The target is the putative lipoprotein YbaY from Halomonas, possibly a single domain of it.

Target sequence: MLPFATYLVHGVLILGQEVASFSGATVRVYIEEVSRMDAPAEILAKESISDVHHQAGKASCLDFALRAGPVDPAAHYSVRAHVDLDNNGKLDPGDLVTVESYPVLTFGHPDHVTLHVRKVE

Starting nanobody, numbered sequentially along the chain: QVQLQESGGGLVQAGGSLRLSCAASGSTSGINNMGWYRQAPGKEREFVATINTGGSTKYADSVKGRFTISRDNAKNTVYLQMNSLKPEDTAVYYCAVRKLQPGQPGAYDMYWGQGTQVTVSS

Predicted structure:
């Protein structure tokens, strides 16, 4: 990996059959620098995808890509996502969010991810 | 939320070794960093070592070459191998983990163990 270069990170967000129908949502995807334990993670990249729709009973997925850089080979990076159902930029009950860490880019991690989401209670 | 169970502390003579363990349980999804801090009497808590999910490590200068941090991701357990111990290593050692706050970009929670005493006699 070239130090401090920019990379394309791509992936899919899985919307399973059990996910309730929605229309017109905004999906927000972030790559965070997560190396330090005693500080907030810094946002390396952010992408928003508008007008996302899903029909209950059908499995679907949303393709996405982000340009991430400059990448520090000694740092750690992770992807997260938020399906913002009411487009208010806030986390609300009923929204869908990733709850796992999805490492990318450095220390042998790939440049692609498959994201799974859970409903915010 | 996350419960941390530390073990392996005790009394040891200078030049000796100890191995600390810390198992995380409960809501462990989203843990990305695990580590060790220590606090000697009358001093502030200080960083000792950290390890991330990818296995990358960082150490305080005072312990480099003597301490080795490792983790078992399947068991959500972090270890600290402490060799060539000195009286100045005497402290309460705290396990710490960093866990993602879902839906909150940049936000993580820190969880702390109750600590385990390490005493190094001269």
């Amino acid at each position: 990996m070239l130090p401090f270069a920019t990379y394309l990170v791509h992936g899919v967000l899985i919307l399973g059959q059990e996910v309730a129908s929605f229309s017109g949502a905004t999906v927000r995807v972030y790559i965070e620098e997560v190396s330090r334990m005693d500080a907030p993670a810094e946002i390396l990249a952010k992408e928003s995808i508008s007008d996302v729709h899903h029909q209950a009973g059908k499995a679907s997925c949303l393709d996405f890509a982000l340009r991430a850089g400059p990448v520090d080979p000694a740092a750690h990076y992770s992807v997260r996502a938020h399906v913002d159902l009411d487009n208010n930029g806030k986390l609300d009950p009923g929204d869908l969010v990733t709850v796992e860490s999805y490492p990318v880019l450095t220390f042998g991690h790939p440049d692609h991810v498959t994201l799974h989401v859970r409903k915010v209670e | 939320q996350v419960q941390l169970q530390e073990s392996g502390g005790g009394l040891v003579q200078a030049g000796g070794s100890l191995r600390l363990s810390c198992a995380a349980s409960g809501s462990t999804s989203g843990i990305n960093n695990m580590g060790w801090y220590r606090q000697a009497p009358g001093k502030e808590r200080e960083f000792v070592a950290t390890i991330n999910t990818g296995g990358s490590t960082k150490y305080a200068d005072s312990v480099k070459g003597r301490f080795t941090i490792s983790r078992d991701n399947a068991k959500n357990t972090v270890y600290l191998q402490m060799n060539s111990l000195k009286p100045e290593d005497t402290a309460v050692y705290y396990c710490a983990v960093r866990k993602l706050q879902p839906g909150q970009p940049g936000a993580y929670d820190m969880y702390w163990g109750q600590g385990t005493q390490v005493t190094v006699s001269s």

All structures and binding outcomes here are computed predictions, with no affinity measurements behind them.

The first mutant combines A96L, R98A, G103S and G106S in CDR3, and it comes out far behind the starting baseline in the prediction. Originally, binder Arg98 hydrogen-bonds to the target backbone at Arg36, Met37 and Ala39, while binder Gly106 bonds to target Glu32 and Ala41. Alanine cannot replace arginine's bonds, a plausible cost, but the mutant has no reliable pose to inspect.

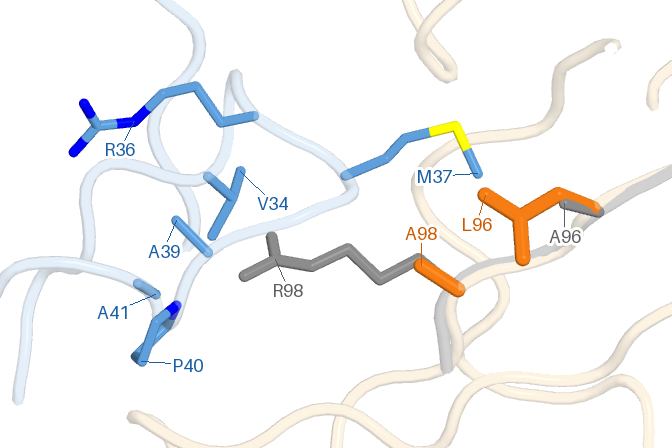
R98A and A96L near target Arg36, Met37 and Ala39, with old side chains gray, new ones orange and target residues blue. Only one of the repeated predictions is pictured each time, with dashes for its possible hydrogen bonds; only those that persist from model to model count as bonds in the text.

Pairing A96W with R98Y is predicted to destabilize the complex severely. No dependable pose emerges. Tyrosine lacks arginine's ability to donate hydrogen bonds in several directions, and tryptophan may crowd a site where binder Ala96 only grazes target Met37.

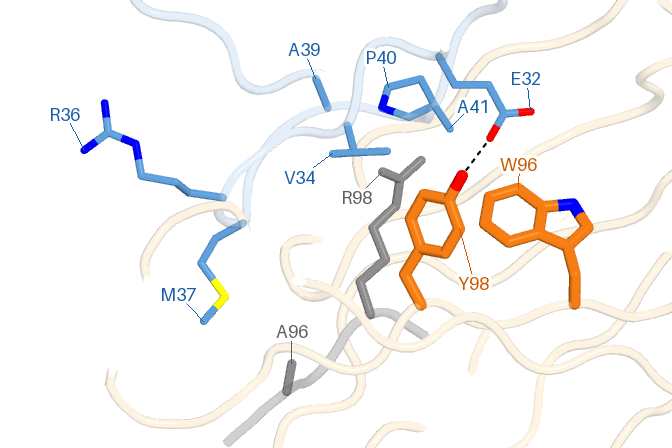
R98Y and A96W beside target Val34, Arg36 and Met37.

Together, S29R, N52D, R98S and L100S are predicted to diminish binding sharply, leaving the pose uncertain. Serine is too short to imitate binder Arg98 and too polar to imitate Leu100, which rests against target Arg80 and Val99. The CDR2 swap also alters binder Asn52's bond to target His76, so several causes are possible.

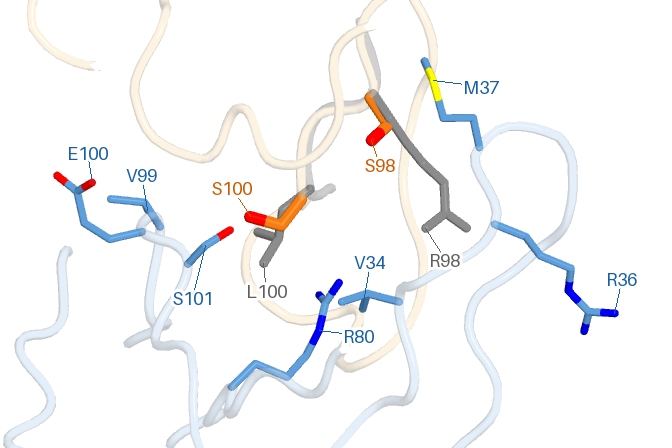
R98S and L100S with target Met37, Arg80 and Val99.

A mutant carrying S29F, G54S, S56D and Q101R comes out ahead in the prediction and becomes the baseline. In CDR1, Ser29 only brushes the target, whereas Phe29 lies against target Val99, Glu100 and Arg118, probably burying more surface. In CDR2, Ser56 touches target Phe107, but Asp56 meets His76 and His109 and hydrogen-bonds to the latter, a pairing that suits a carboxylate.

Binder Ser54 remains peripheral, and Arg101 keeps glutamine's backbone bond to target Arg80. Elsewhere, binder Asn32 gains a bond to target Ser101, while Asn52 loses its bond to target His76 and Thr50 its contact with target Met37. Phe29 and Asp56 look like the useful changes, although neither is tested alone.

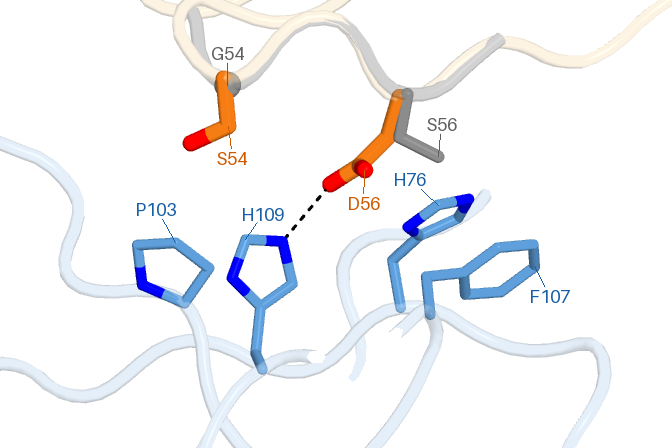
S56D and G54S near target His76, Phe107 and His109.

With N33F and P105K, the prediction falls far behind the baseline and offers no trustworthy pose. Binder Asn33 sits against target Met37, where a phenyl ring may not fit. Binder Pro105 leans on target Tyr30, and lysine would exchange its compact, loop-stiffening ring for a flexible, charged chain.

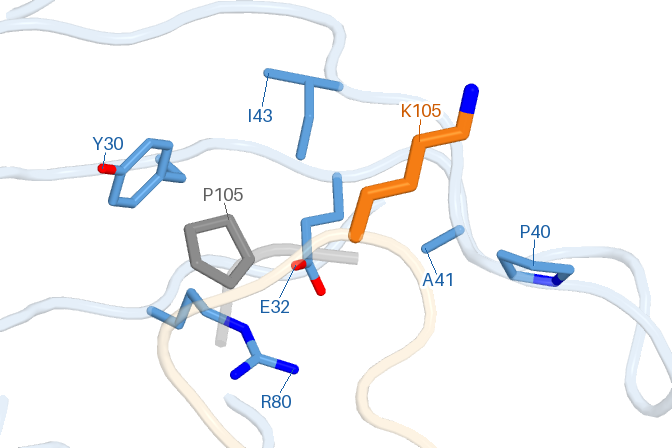
P105K near target Tyr30, Glu32 and Arg80.

The swaps D56S and G103L are predicted to diminish binding greatly, and the pose is unresolved. Reverting to serine removes the carboxylate that engages target His109, yet the starting design manages with serine. That casts suspicion on leucine, since binder Gly103 skims target Arg80, Leu91 and Val97 and may leave little room.

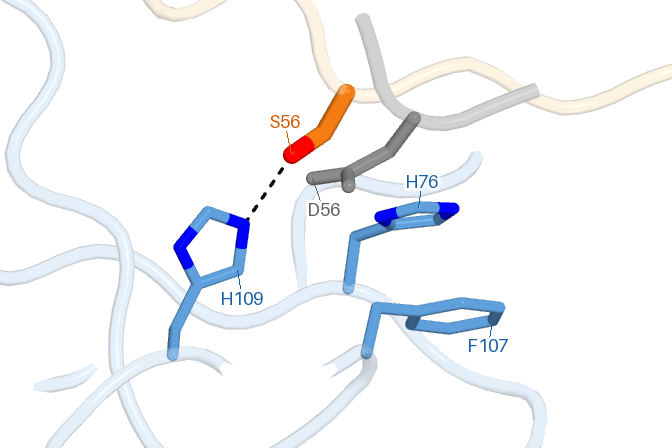
D56S beside target His76, Phe107 and His109.

Combining N52T and G106N leaves predicted binding about level, and the baseline stays. The nanobody, however, adopts a different pose. Binder Thr52 has no steady target contact, and Asn106 forms a backbone bond with target Asp63 in place of glycine's bonds to Glu32 and Ala41. The tie therefore says little about whether the original arrangement tolerates these swaps.

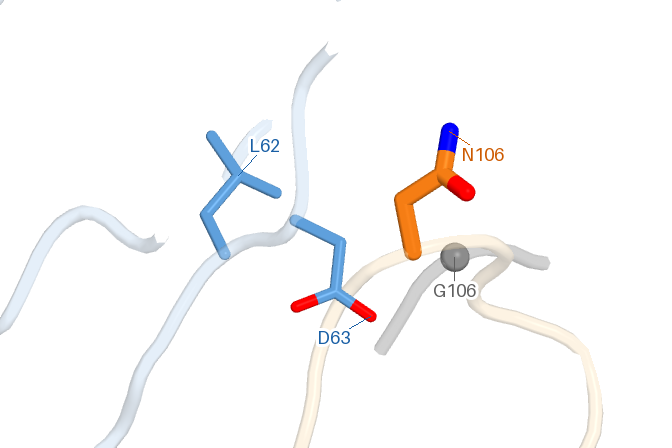
G106N with target Leu62 and Asp63.

D56A with Y108F is predicted to destabilize the complex heavily, with no credible pose. Binder Tyr108 hydrogen-bonds to target Glu32 and nestles against Val34 and Ala41. Phenylalanine keeps the ring but lacks the hydroxyl, while alanine at binder position 56 cannot bond to target His109. Either polar loss could matter.

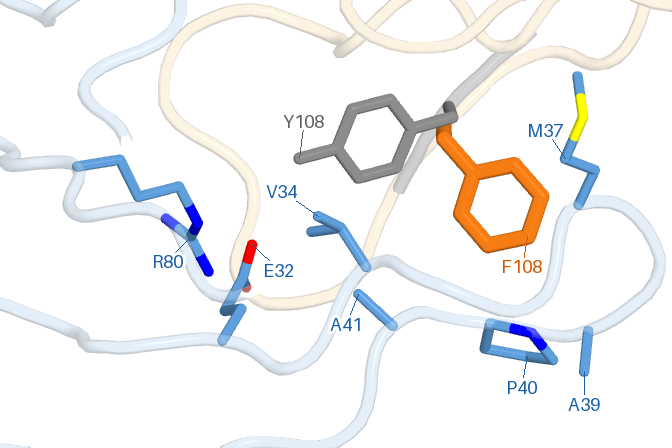
Y108F among target Glu32, Val34 and Ala41.

The mutant with N32L, M34I, G106I and M110I comes out well behind in the prediction, in a shifted pose. Binder Ile106 touches target Tyr30 and Arg80 instead of bonding to Glu32 and Ala41, and binder Leu32 trades the bond to target Ser101 for contact with Arg80 and Val99. Binder Ile34 and Ile110 keep their predecessors' contacts.

Binder Phe29 gains neighbors, but Asp56 loses both target histidines and Arg98 loses a baseline bond to the backbone of target Val34. The added packing apparently fails to repay the lost hydrogen bonds.

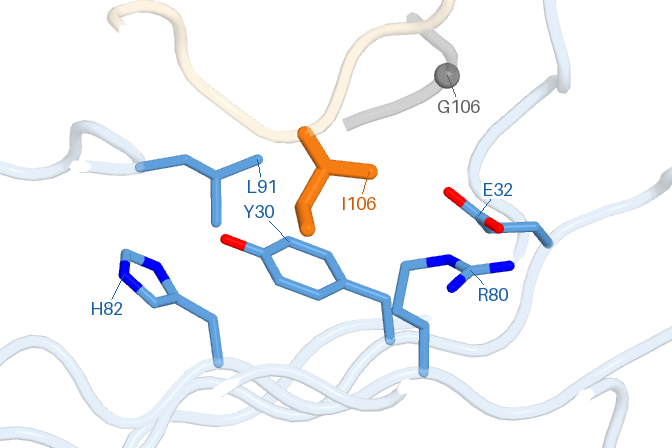
G106I near target Tyr30, Glu32 and Arg80.

Introducing F29Y, N33A, R98K and G103Q is predicted to diminish binding drastically. The pose is again unreliable. Lysine preserves the charge of binder Arg98 but lacks its broad guanidinium group, so charge alone may not hold the target loop around Met37. The other swaps cloud this reading, since Ala33 trims the contact with that methionine and Tyr29 and Gln103 add polar bulk.

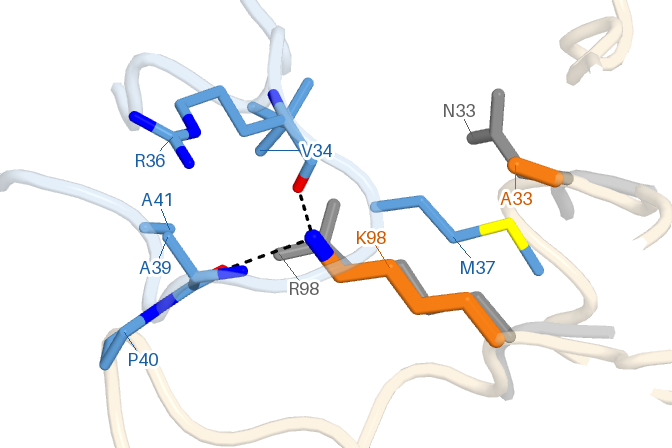
R98K and N33A beside target Val34, Arg36, Met37 and Ala39.

A96W and Y108D put the mutant far behind in the prediction, without a convincing pose. Aspartate removes the binder ring that covers target Val34 and Ala41 and would bring a negative charge near target Glu32. Trp96, also present in an earlier unfavorable mutant, may contribute.

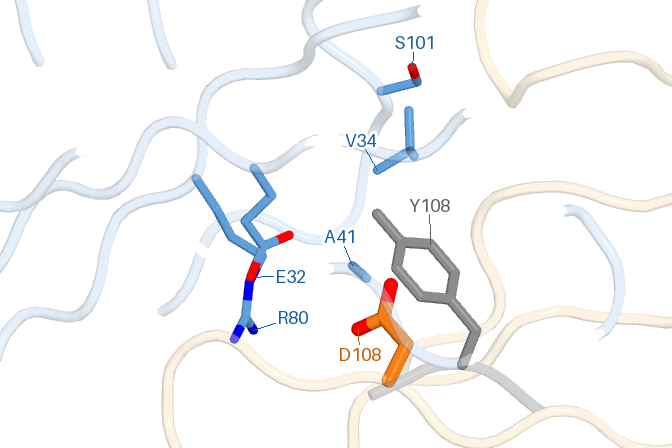
Y108D near target Glu32, Val34 and Ala41.

The pair L100A and Y108G is predicted to destabilize the complex greatly, and no pose can be assigned with confidence. Both swaps strip bulk from CDR3, probably leaving gaps where leucine meets target Arg80 and Val99 and where tyrosine meets target Val34 and Ala41.

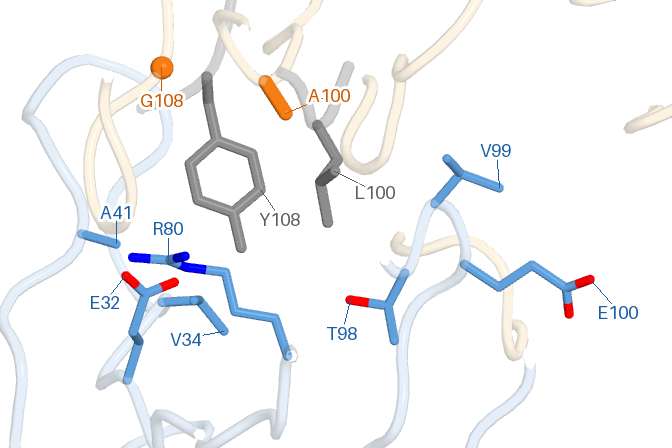
Y108G and L100A with target Val34, Ala41, Arg80 and Val99.

A mutant bearing N32K, N52D, R98T and G103R comes out far behind in the prediction, its placement uncertain. Threonine is unlikely to reach the target backbone as binder Arg98 does. Lys32 may disturb the bond to target Ser101, and Arg103 would place a positive charge near target Arg80.

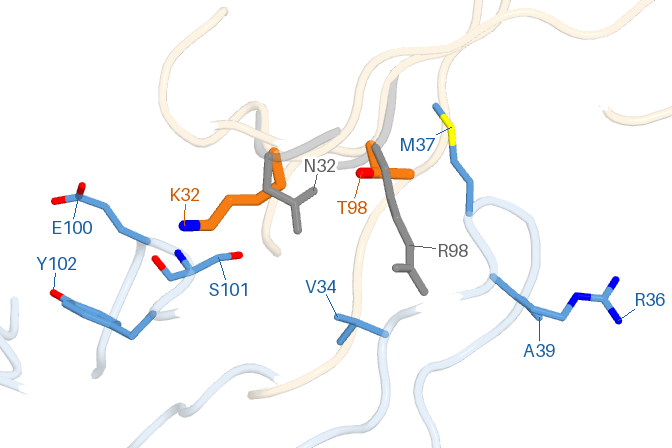
R98T and N32K near target Arg36, Met37 and Ser101.

N32I together with A107G is predicted to boost binding, and this mutant becomes the baseline. Binder Ile32 rests against target Ser101, replacing asparagine's hydrogen bond with packing. Binder Gly107 retains alanine's bond to target Arg80, which uses the binder's backbone and needs no side chain. Isoleucine may fit more snugly, or glycine may ease the loop's geometry, but the contacts do not settle which.

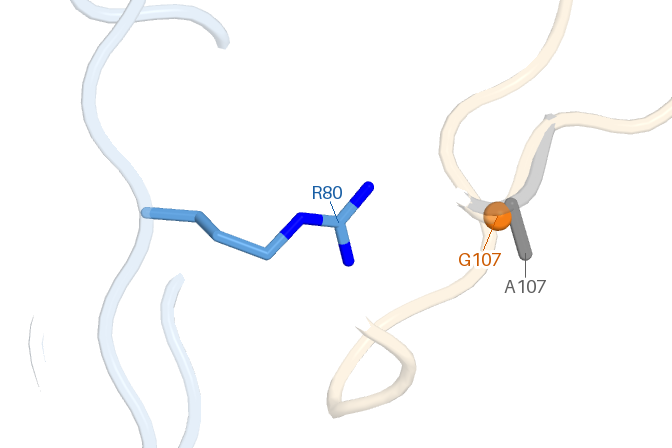
A107G beside target Arg80.

The CDR3 swaps V97L, R98L, R101F and P102Y are predicted to diminish binding substantially. Binder Leu98 cannot make arginine's bonds and, like Leu97, only grazes target Met37. Binder Phe101 loses the backbone bond to target Arg80, as does the unchanged Gln104, which suggests that the loop has rearranged. Binder Tyr102 leaves proline's site on target Val97 and Val99 for Leu91, Val120 and a backbone bond with Glu121. These contacts, and new ones from CDR2 to target Ser101, apparently do not compensate.

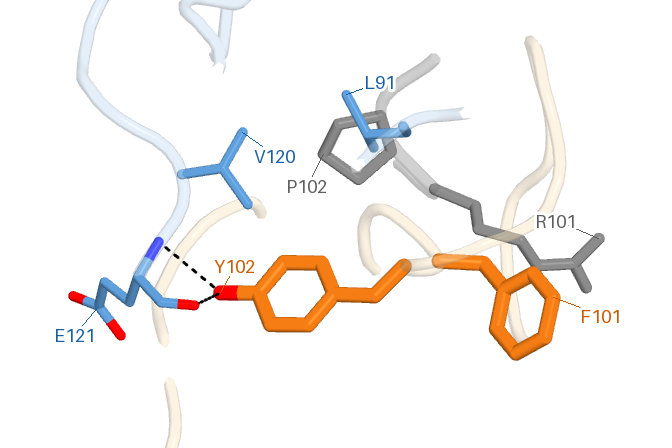
P102Y and R101F with target Leu91, Val120 and Glu121.

The best design overall carries S29F, N32I, G54S, S56D, Q101R and A107G. It comes out far ahead of the start in the prediction, with a confidently modelled interface.

Final sequence: QVQLQESGGGLVQAGGSLRLSCAASGSTFGIINMGWYRQAPGKEREFVATINTSGDTKYADSVKGRFTISRDNAKNTVYLQMNSLKPEDTAVYYCAVRKLRPGQPGGYDMYWGQGTQVTVSS

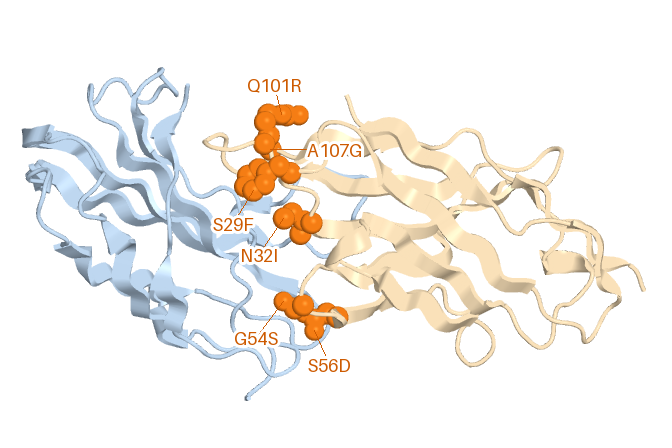
The whole final complex, with the target pale blue, the binder pale orange and side chains that differ from the start as orange spheres.

Against YbaY, the predictions favor a CDR3 that combines backbone hydrogen bonds with close packing. Binder Arg98 holds the target backbone at Val34, Arg36 and Ala39, and every mutant replacing it fares much worse. The same is true of binder Tyr108, which offers a hydroxyl to target Glu32 and a ring to Val34 and Ala41. Because swaps always come in groups, these single-residue roles remain inferences.

The predictions also favor a loop shape that presents the backbone of binder residues 101, 104 and 107 to target Arg80. Nonpolar binder Leu100, Pro102 and Pro105 cover the target patch formed by Tyr30, Val97 and Val99, while binder Asn33, Thr50 and Met110 surround target Met37. Outside CDR3, the favored design offers an aromatic residue at 29 for target Val99 and Arg118, isoleucine at 32 for target Ser101, and aspartate at 56 for target His76 and His109.

The changes to avoid, on these predictions, are replacing binder Arg98 or Tyr108, shrinking Leu100, enlarging Ala96 or Gly103, and adding hydrophobic bulk at the expense of CDR3's hydrogen bonds.